Designing a minibinder against a putative bacterial pterin-4-alpha-carbinolamine dehydratase

Target sequence: MPGRGKRAKAPAKAKAGKSTSGLTGWNKVSGRDAIAKTFVFPDFNQAFSFMGRVAMEAERLGHHPEWRNDYNRVEVTLTTHKVGRVTSRDIAFAKIIDQLAGLA

Starting binder, 93 residues: SKKKKEMIEELKKLKKEAKEELKKAPKKFPKEVLRKLVMTFYRIFIKYIKNSDAMKVVFESMANTDNPKRALKVLYRLLEQFIKNLERQIEKE

Computed backbone of the complex, before any changes:
Amino acid sequence: MPGRGKRAKAPAKAKAGKSTSGLTGWNKVSGRDAIAKTFVFPDFNQAFSFMGRVAMEAERLGHHPEWRNDYNRVEVTLTTHKVGRVTSRDIAFAKIIDQLAGLA
Amino acid sequence: SKKKKEMIEELKKLKKEAKEELKKAPKKFPKEVLRKLVMTFYRIFIKYIKNSDAMKVVFESMANTDNPKRALKVLYRLLEQFIKNLERQIEKE
């Protein structure tokens, strides 16, 4: 779309999948109590910009994702390692991550 | 590729410098130290990556933070992830 005028927000194309309560595109990880979502951006700059914004929130919250970046693709996995399962902290962080990717 | 390996070497040097500054971790962390490290990362980034407008916003946000120690931790984590990503790309080659 030529009408993208603001650069503060990186657009993302999230894969459709099973919703966790109140979430879109976050799926349960096979064999683990964790949720994951893959974000696809137009280019590396936007993918890494997204990662920078997520990293700042992770530090503020004291809660960090497992993630992997391959060029324009960012795979994010959330779980609360201390208890080995998805908790409300993971759900809240997933919502913040969606907002940073441009999904609300 | 040779370009990715060169970038990795520059990023590892910066990561080491960032780690050393985190170890010093004084109660009052100097914003000028943070700004220097952030600008060095930005210079490495634009040297190897075309069209960095989106990342310019992130680097500016880090450099202007009112919590420089948190920003330095973020810088360190981003460097770790970026290096791992480049190393993984080389392994696929």
């Amino acid at each position: 779309m030529p009408g993208r005028g603001k650069r503060a927000k990186a657009p993302a194309k999230a894969k459709a999948g099973k919703s966790t309560s109140g979430l879109t595109g976050w799926n349960k990880v096979s064999g683990r109590d964790a949720i994951a979502k893959t974000f696809v951006f137009p280019d590396f700059n936007q993918a890494f910009s997204f990662m920078g914004r997520v990293a700042m929130e992770a530090e503020r919250l004291g809660h960090h994702p497992e993630w992997r970046n391959d060029y324009n693709r960012v795979e994010v996995t959330l779980t609360t390692h201390k208890v080995g399962r998805v908790t409300s902290r993971d759900i809240a962080f997933a919502k913040i991550i969606d907002q940073l990717a441009g999904l609300a | 590729s040779k370009k990715k390996k060169e970038m990795i070497e520059e990023l590892k040097k910066l990561k080491k410098e960032a780690k050393e500054e985190l170890k010093k971790a004084p109660k009052k962390f100097p914003k000028e130290v943070l700004r220097k490290l952030v600008m060095t990362f930005y210079r490495i980034f634009i040297k190897y990556i075309k069209n960095s407008d989106a990342m310019k916003v992130v680097f500016e946000s880090m450099a202007n933070t009112d919590n420089p120690k948190r920003a330095l931790k973020v810088l360190y984590r981003l460097l770790e992830q970026f290096i791992k990503n480049l190393e993984r790309q080389i392994e696929k080659e």

The site centres on a helical stretch of the target. Phe44, Phe48, Met51, Gly52, Ala55 and Met56 form a largely nonpolar surface, with Asn45 at one end and Glu59 and Arg60 at the other. Alongside lie Trp67, Asn69 and Asp70 on a strand and Tyr71 in a loop. The binder meets the site with helices 2, 3 and 4 and the loop after helix 2.

All structures and binding effects described here are computed predictions, not measurements. Each step makes a substitution in the incumbent, the best binder so far, and is compared with it.

1. Phe41Met replaces a ring on binder helix 2 that rests against target Phe48. Predicted affinity is essentially unchanged, and the incumbent stays. Methionine reaches the same target residue, which suggests that a flexible nonpolar chain can stand in for the ring here.

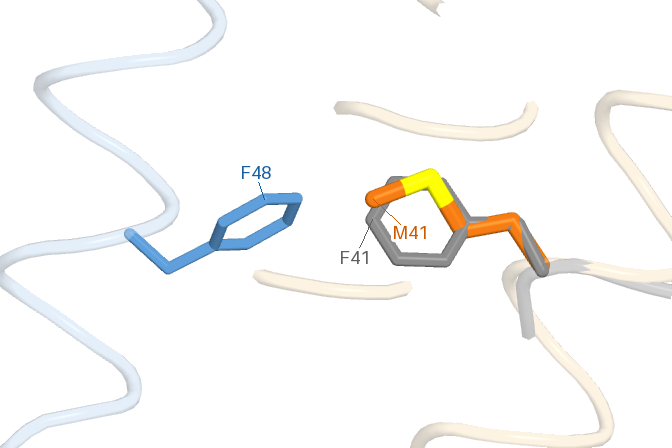
Phe41Met beside target Phe48, with the old side chain in gray, the new one in orange and the target in blue. The close-ups each come from a single predicted structure, whose polar contacts are dashed; the discussion ignores those that don't recur across predictions.

2. Leu78Ile alters a helix 4 residue that lies against target Phe48, Met51 and Gly52. Predicted affinity decreases sharply, so leucine is kept. The variant cannot be placed reliably on the target, leaving no contacts to interpret. Isoleucine is the same size as leucine but branches closer to the backbone, so shape may be the problem.

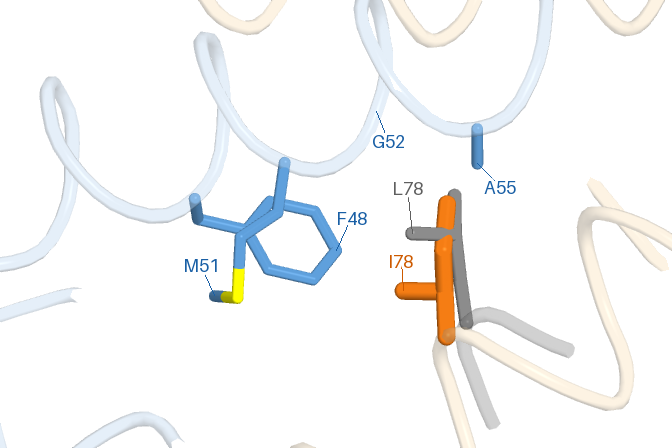
Leu78Ile with target Phe48, Met51, Gly52 and Ala55.

3. Arg88Tyr removes a helix 4 arginine that hydrogen-bonds to the backbone of target Asn69 and touches the similarly charged target Arg68. There is little change in predicted affinity, and Arg88 remains. Tyrosine finds no lasting contact with the target. Relief from charge repulsion may roughly cancel the loss of the hydrogen bond.

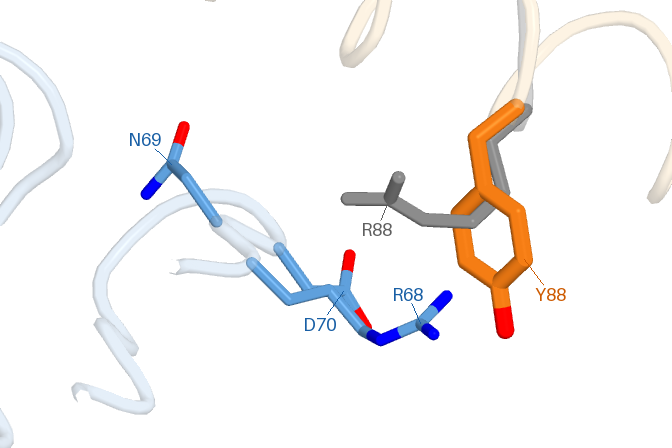
Arg88Tyr with target Arg68, Asn69 and Asp70.

4. Arg77Phe, also on helix 4, replaces a residue that forms a salt bridge with target Glu59. Predicted affinity increases greatly, and this variant becomes the incumbent. The ring settles against target Ala55 and Trp67, while binder Arg70 gains a hydrogen bond to the backbone of target Glu59. Covering this nonpolar patch is probably worth more than a salt bridge that must compete with water.

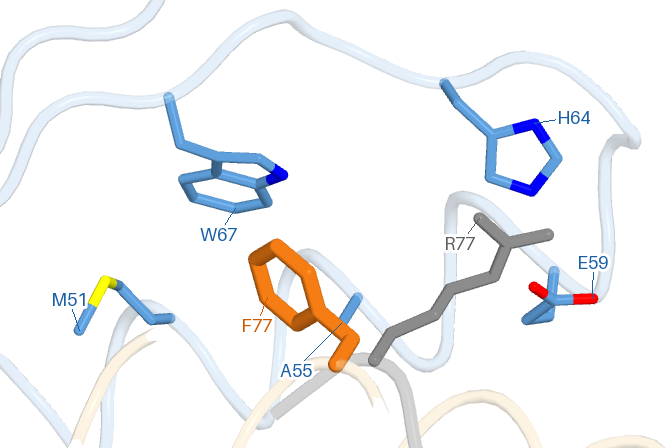
Arg77Phe with target Met51, Ala55, Glu59 and Trp67.

5. Ser52Tyr enlarges a binder loop residue that hydrogen-bonds to target Asn45. Predicted affinity holds about level, and serine stays. Tyrosine only grazes Asn45 and loses the hydrogen bond, so that bond appears dispensable in this incumbent.

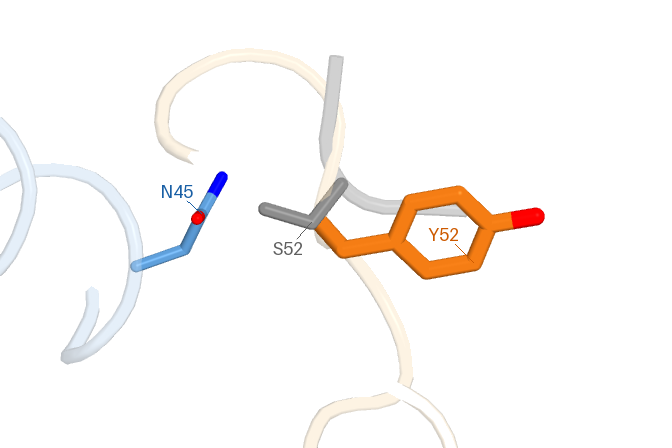
Ser52Tyr beside target Asn45.

6. Asn51Ala shortens the neighbouring loop residue. Its backbone hydrogen-bonds to target Asn45 in the starting design, but in the incumbent it has no stable target contact. The result is a large increase in predicted affinity, and Ala51 is carried forward with Phe77. Alanine itself hardly meets Asn45, but the backbones of binder Lys50 and Ser52 both gain hydrogen bonds to it. The benefit is probably indirect, with alanine favoring a loop shape that presents its backbone to the target.

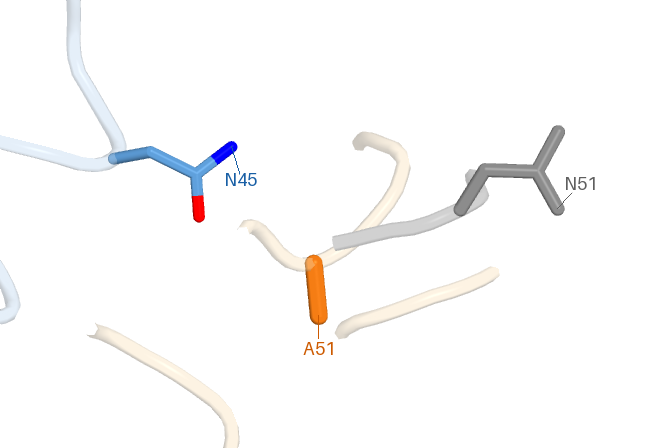
Asn51Ala near target Asn45, with the old binder laid onto the new pose.

7. Ser61Leu puts a larger, nonpolar side chain on helix 3, where serine touches target Met56. Predicted affinity decreases, and the substitution is dropped. Leucine also touches Met56, but binder Val58 loses its contact with that residue. The added bulk may displace existing packing instead of adding to it.

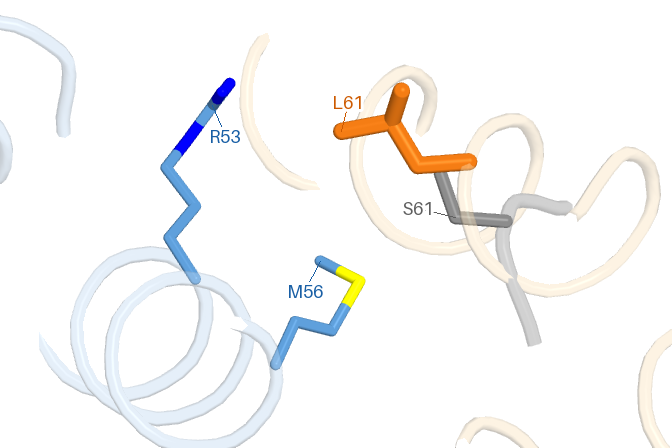
Ser61Leu with target Arg53 and Met56.

8. Val74Asn introduces an amide on helix 4, where valine sits against target Ala55, Met56 and Glu59. A steep decrease in predicted affinity follows, and valine is retained. Asparagine keeps only the Ala55 contact, and the distant binder Ser52 loses its hydrogen bonds to target Asn45. A polar group probably pays to shed water here without finding a partner in return.

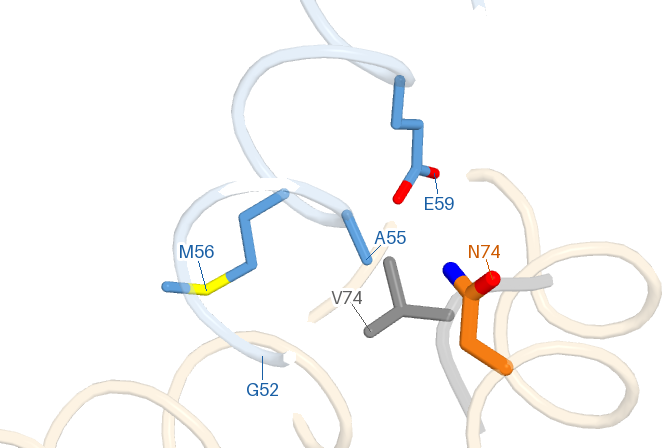
Val74Asn with target Gly52, Ala55, Met56 and Glu59.

9. Phe82Tyr adds a hydroxyl to a helix 4 ring that contacts target Phe44 and Phe48. Predicted affinity decreases greatly, so Phe82 stays. Tyrosine preserves those contacts and hydrogen-bonds to target Asn45. However, binder Lys50 loses its backbone bond to Asn45, and binder Phe45 and Ile49 come away from target Phe44. The hydroxyl seems to disturb its neighbours, so a new hydrogen bond need not be a net gain.

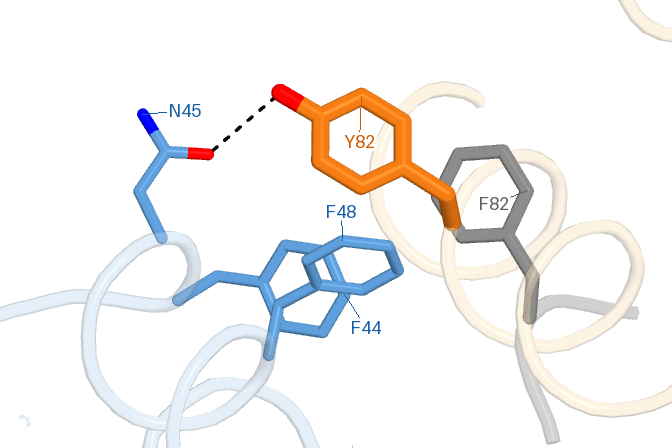
Phe82Tyr with target Phe44, Asn45 and Phe48.

10. Gln81Leu replaces a helix 4 glutamine in light contact with target Phe48, Met51, Trp67 and Asn69. Predicted affinity decreases by a wide margin, and the incumbent stands. Leucine sits more firmly against Phe48, Met51 and Asn69, but binder Phe45 leaves target Phe44 and binder Ser52 loses its backbone bond to target Asn45. Closer local packing may shift the binder at the expense of its fit elsewhere.

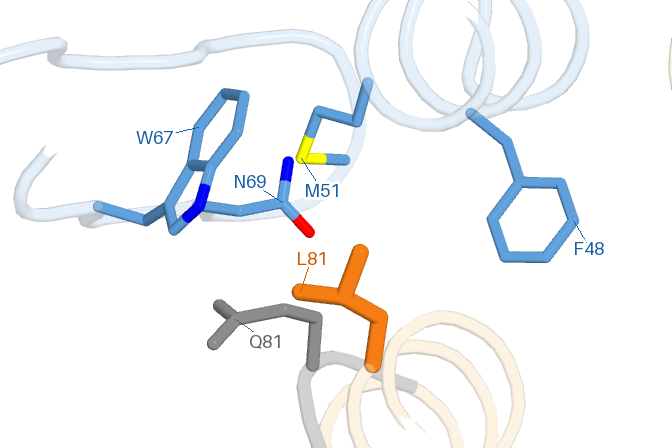
Gln81Leu with target Phe48, Met51, Trp67 and Asn69.

11. Asn85Trp changes a helix 4 residue that touches target Phe44 and hydrogen-bonds to the backbone of target Tyr71. The decrease in predicted affinity is large, and asparagine is kept. Tryptophan lies against Phe44 and Tyr71 without that bond, and the bonds from binder Ser52 to target Asn45 also disappear. The position likely suits a compact polar group that can pair with the target backbone.

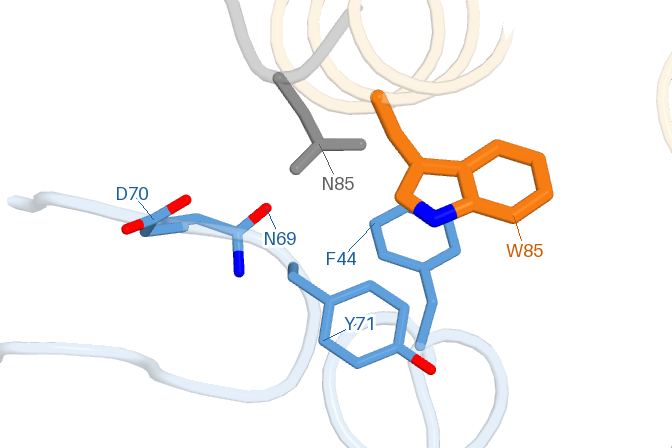
Asn85Trp with target Phe44, Asn69, Asp70 and Tyr71.

12. Tyr48Met exchanges a helix 2 ring that leans on target Phe44 for a flexible chain. Predicted affinity stays about the same, and the incumbent keeps tyrosine. Methionine has no persistent target contact, while binder Asn85 gains a hydrogen bond to target Asn69. Either the ring contributes little or the new bond makes up for it.

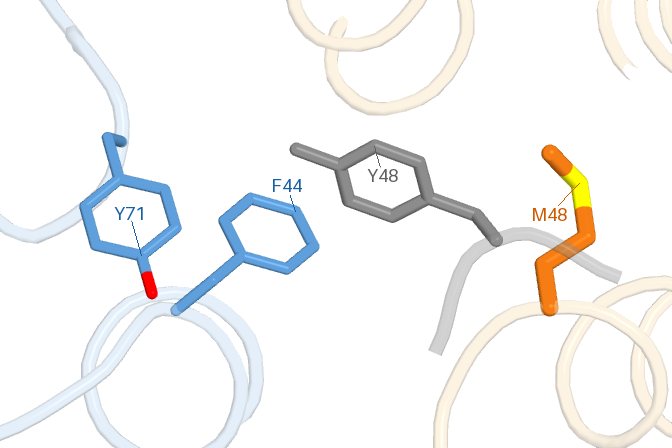
Tyr48Met with target Phe44 and Tyr71.

13. Ala54Arg places a long, charged side chain on helix 3, where alanine just brushes target Ser49 and Arg53. Predicted affinity decreases, so alanine remains. Arginine hydrogen-bonds to target Gln46 and the backbone of target Ala104, but binder Ile49 and Val58 lose contact with target Phe44 and Met56, respectively. Polar bonds at the rim probably do not repay the lost nonpolar packing.

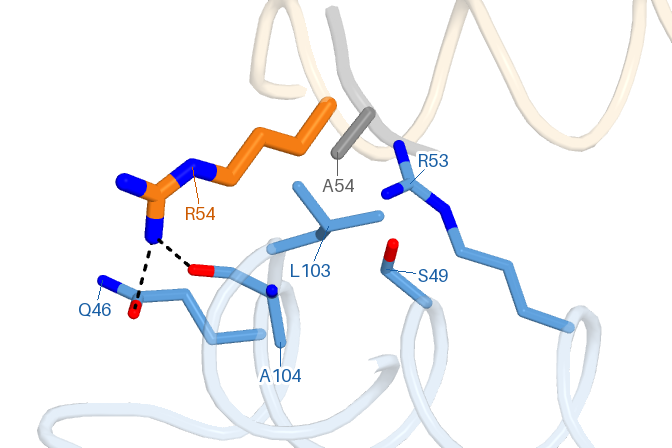
Ala54Arg with target Gln46, Ser49, Arg53 and Ala104.

14. Val74Tyr returns to the valine facing target Ala55, Met56 and Glu59, this time with an aromatic ring. Predicted affinity decreases sharply, and Val74 stays. Tyrosine reaches target Trp67 and hydrogen-bonds to target His64, but gives up Met56, and binder contacts with target Phe44 and Asn45 are lost farther away. Both asparagine and tyrosine lose Met56, which suggests that a small nonpolar side chain fits this spot best.

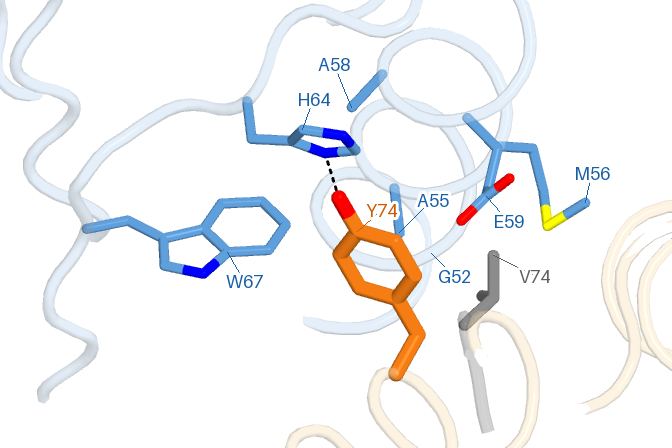
Val74Tyr with target Ala55, Met56, Glu59, His64 and Trp67.

15. Leu78Val shortens the leucine that spans target Phe48, Met51 and Gly52. This brings a large decrease in predicted affinity and is not adopted. Valine reaches only Phe48. Glycine has no side chain, so Gly52 probably leaves a hollow that leucine can fill. Valine and isoleucine both branch next to the backbone, and their results together point to a need for leucine's shape.

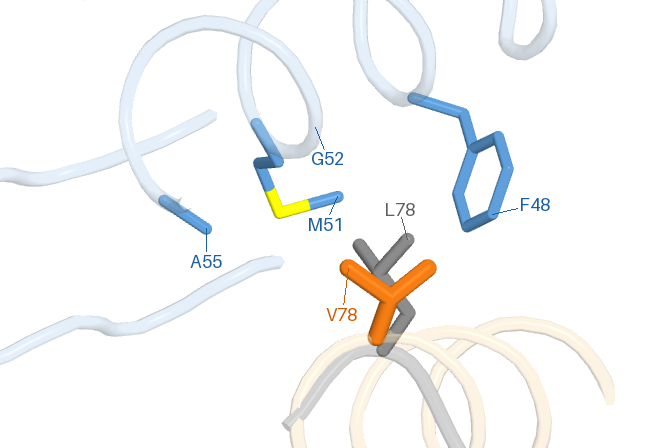
Leu78Val with target Phe48, Met51, Gly52 and Ala55.

16. Phe77Tyr adds a hydroxyl to the ring from step 4, which now contacts target Met51, Ala55 and Trp67. Predicted affinity decreases steeply, and phenylalanine is retained. Tyrosine still touches Trp67 and hydrogen-bonds to it, but no longer rests on Met51 or Ala55. Satisfying the hydroxyl may draw the ring off the nonpolar patch, which the original arginine also leaves uncovered.

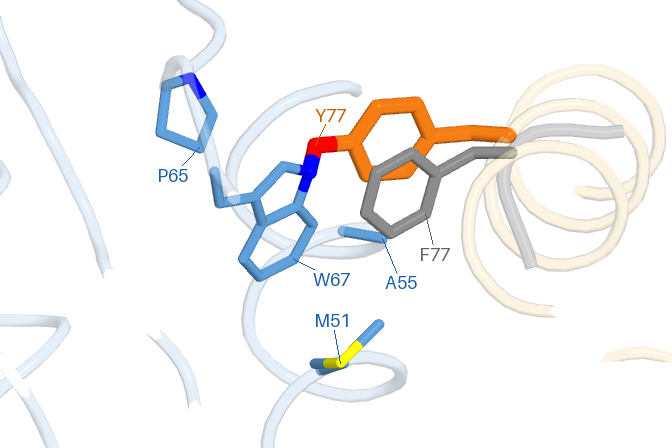
Phe77Tyr with target Met51, Ala55, Pro65 and Trp67.

17. Gln89Glu puts a negative charge near the end of helix 4, where glutamine hydrogen-bonds to target Asp70. Predicted affinity increases, making this variant the incumbent. Glutamate gives up that bond and only skims target Tyr71, so its own contacts do not explain the gain. Nearby, binder Asn85 gains a hydrogen bond to target Asn69, and binder Arg88 is no longer close to target Arg68. The new charge may help by repositioning Arg88 and easing that repulsion.

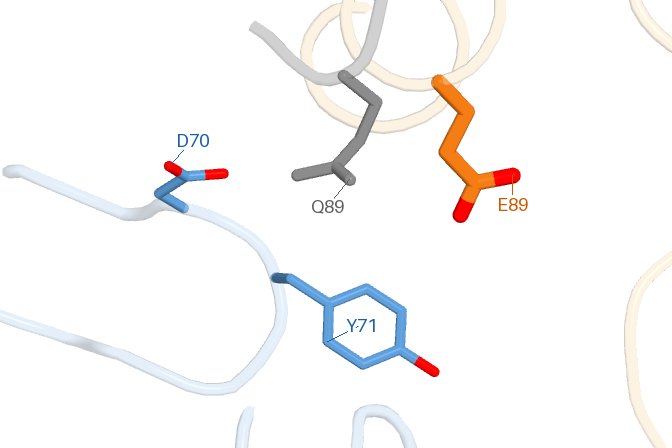
Gln89Glu with target Asp70 and Tyr71.

The best design overall carries Asn51Ala, Arg77Phe and Gln89Glu. Its predicted affinity is far higher than that of the starting binder, and its interface is modelled with confidence.

Final binder: SKKKKEMIEELKKLKKEAKEELKKAPKKFPKEVLRKLVMTFYRIFIKYIKASDAMKVVFESMANTDNPKRALKVLYFLLEQFIKNLEREIEKE

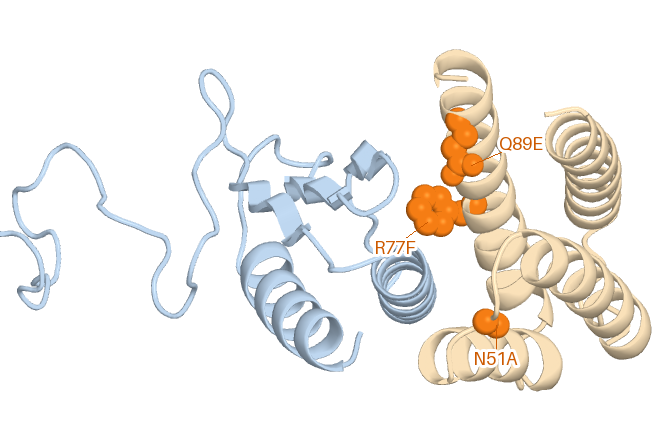
The final complex, with the target in pale blue, the binder in pale orange and the side chains changed by Asn51Ala, Arg77Phe and Gln89Glu as orange spheres.

For this target, the predictions favor a closely fitted nonpolar face on binder helix 4. That means a small valine at 74 against target Ala55 and Met56, phenylalanine at 77 over Met51, Ala55 and Trp67, leucine at 78 reaching Gly52, and phenylalanine at 82 against Phe44 and Phe48. Beside this core, they favor keeping binder Gln81 and Asn85 polar, with the latter bonding to target Asn69 and the Tyr71 backbone. They also favor alanine at binder position 51, apparently so that the loop backbone can engage target Asn45, and glutamate at 89. Binder positions 41, 48, 52 and 88 each tolerate the one alternative tried, without a gain.

The predictions argue against hydroxyls on the binder's rings at 77 and 82, branching next to the backbone at 78, polar or bulky residues at 74, leucine at 81, and large side chains at 54, 61 and 85. Several of these substitutions add a local contact while contacts with target Phe44, Asn45 or Met56 are lost, so any new interaction should be weighed against the fit of the whole interface.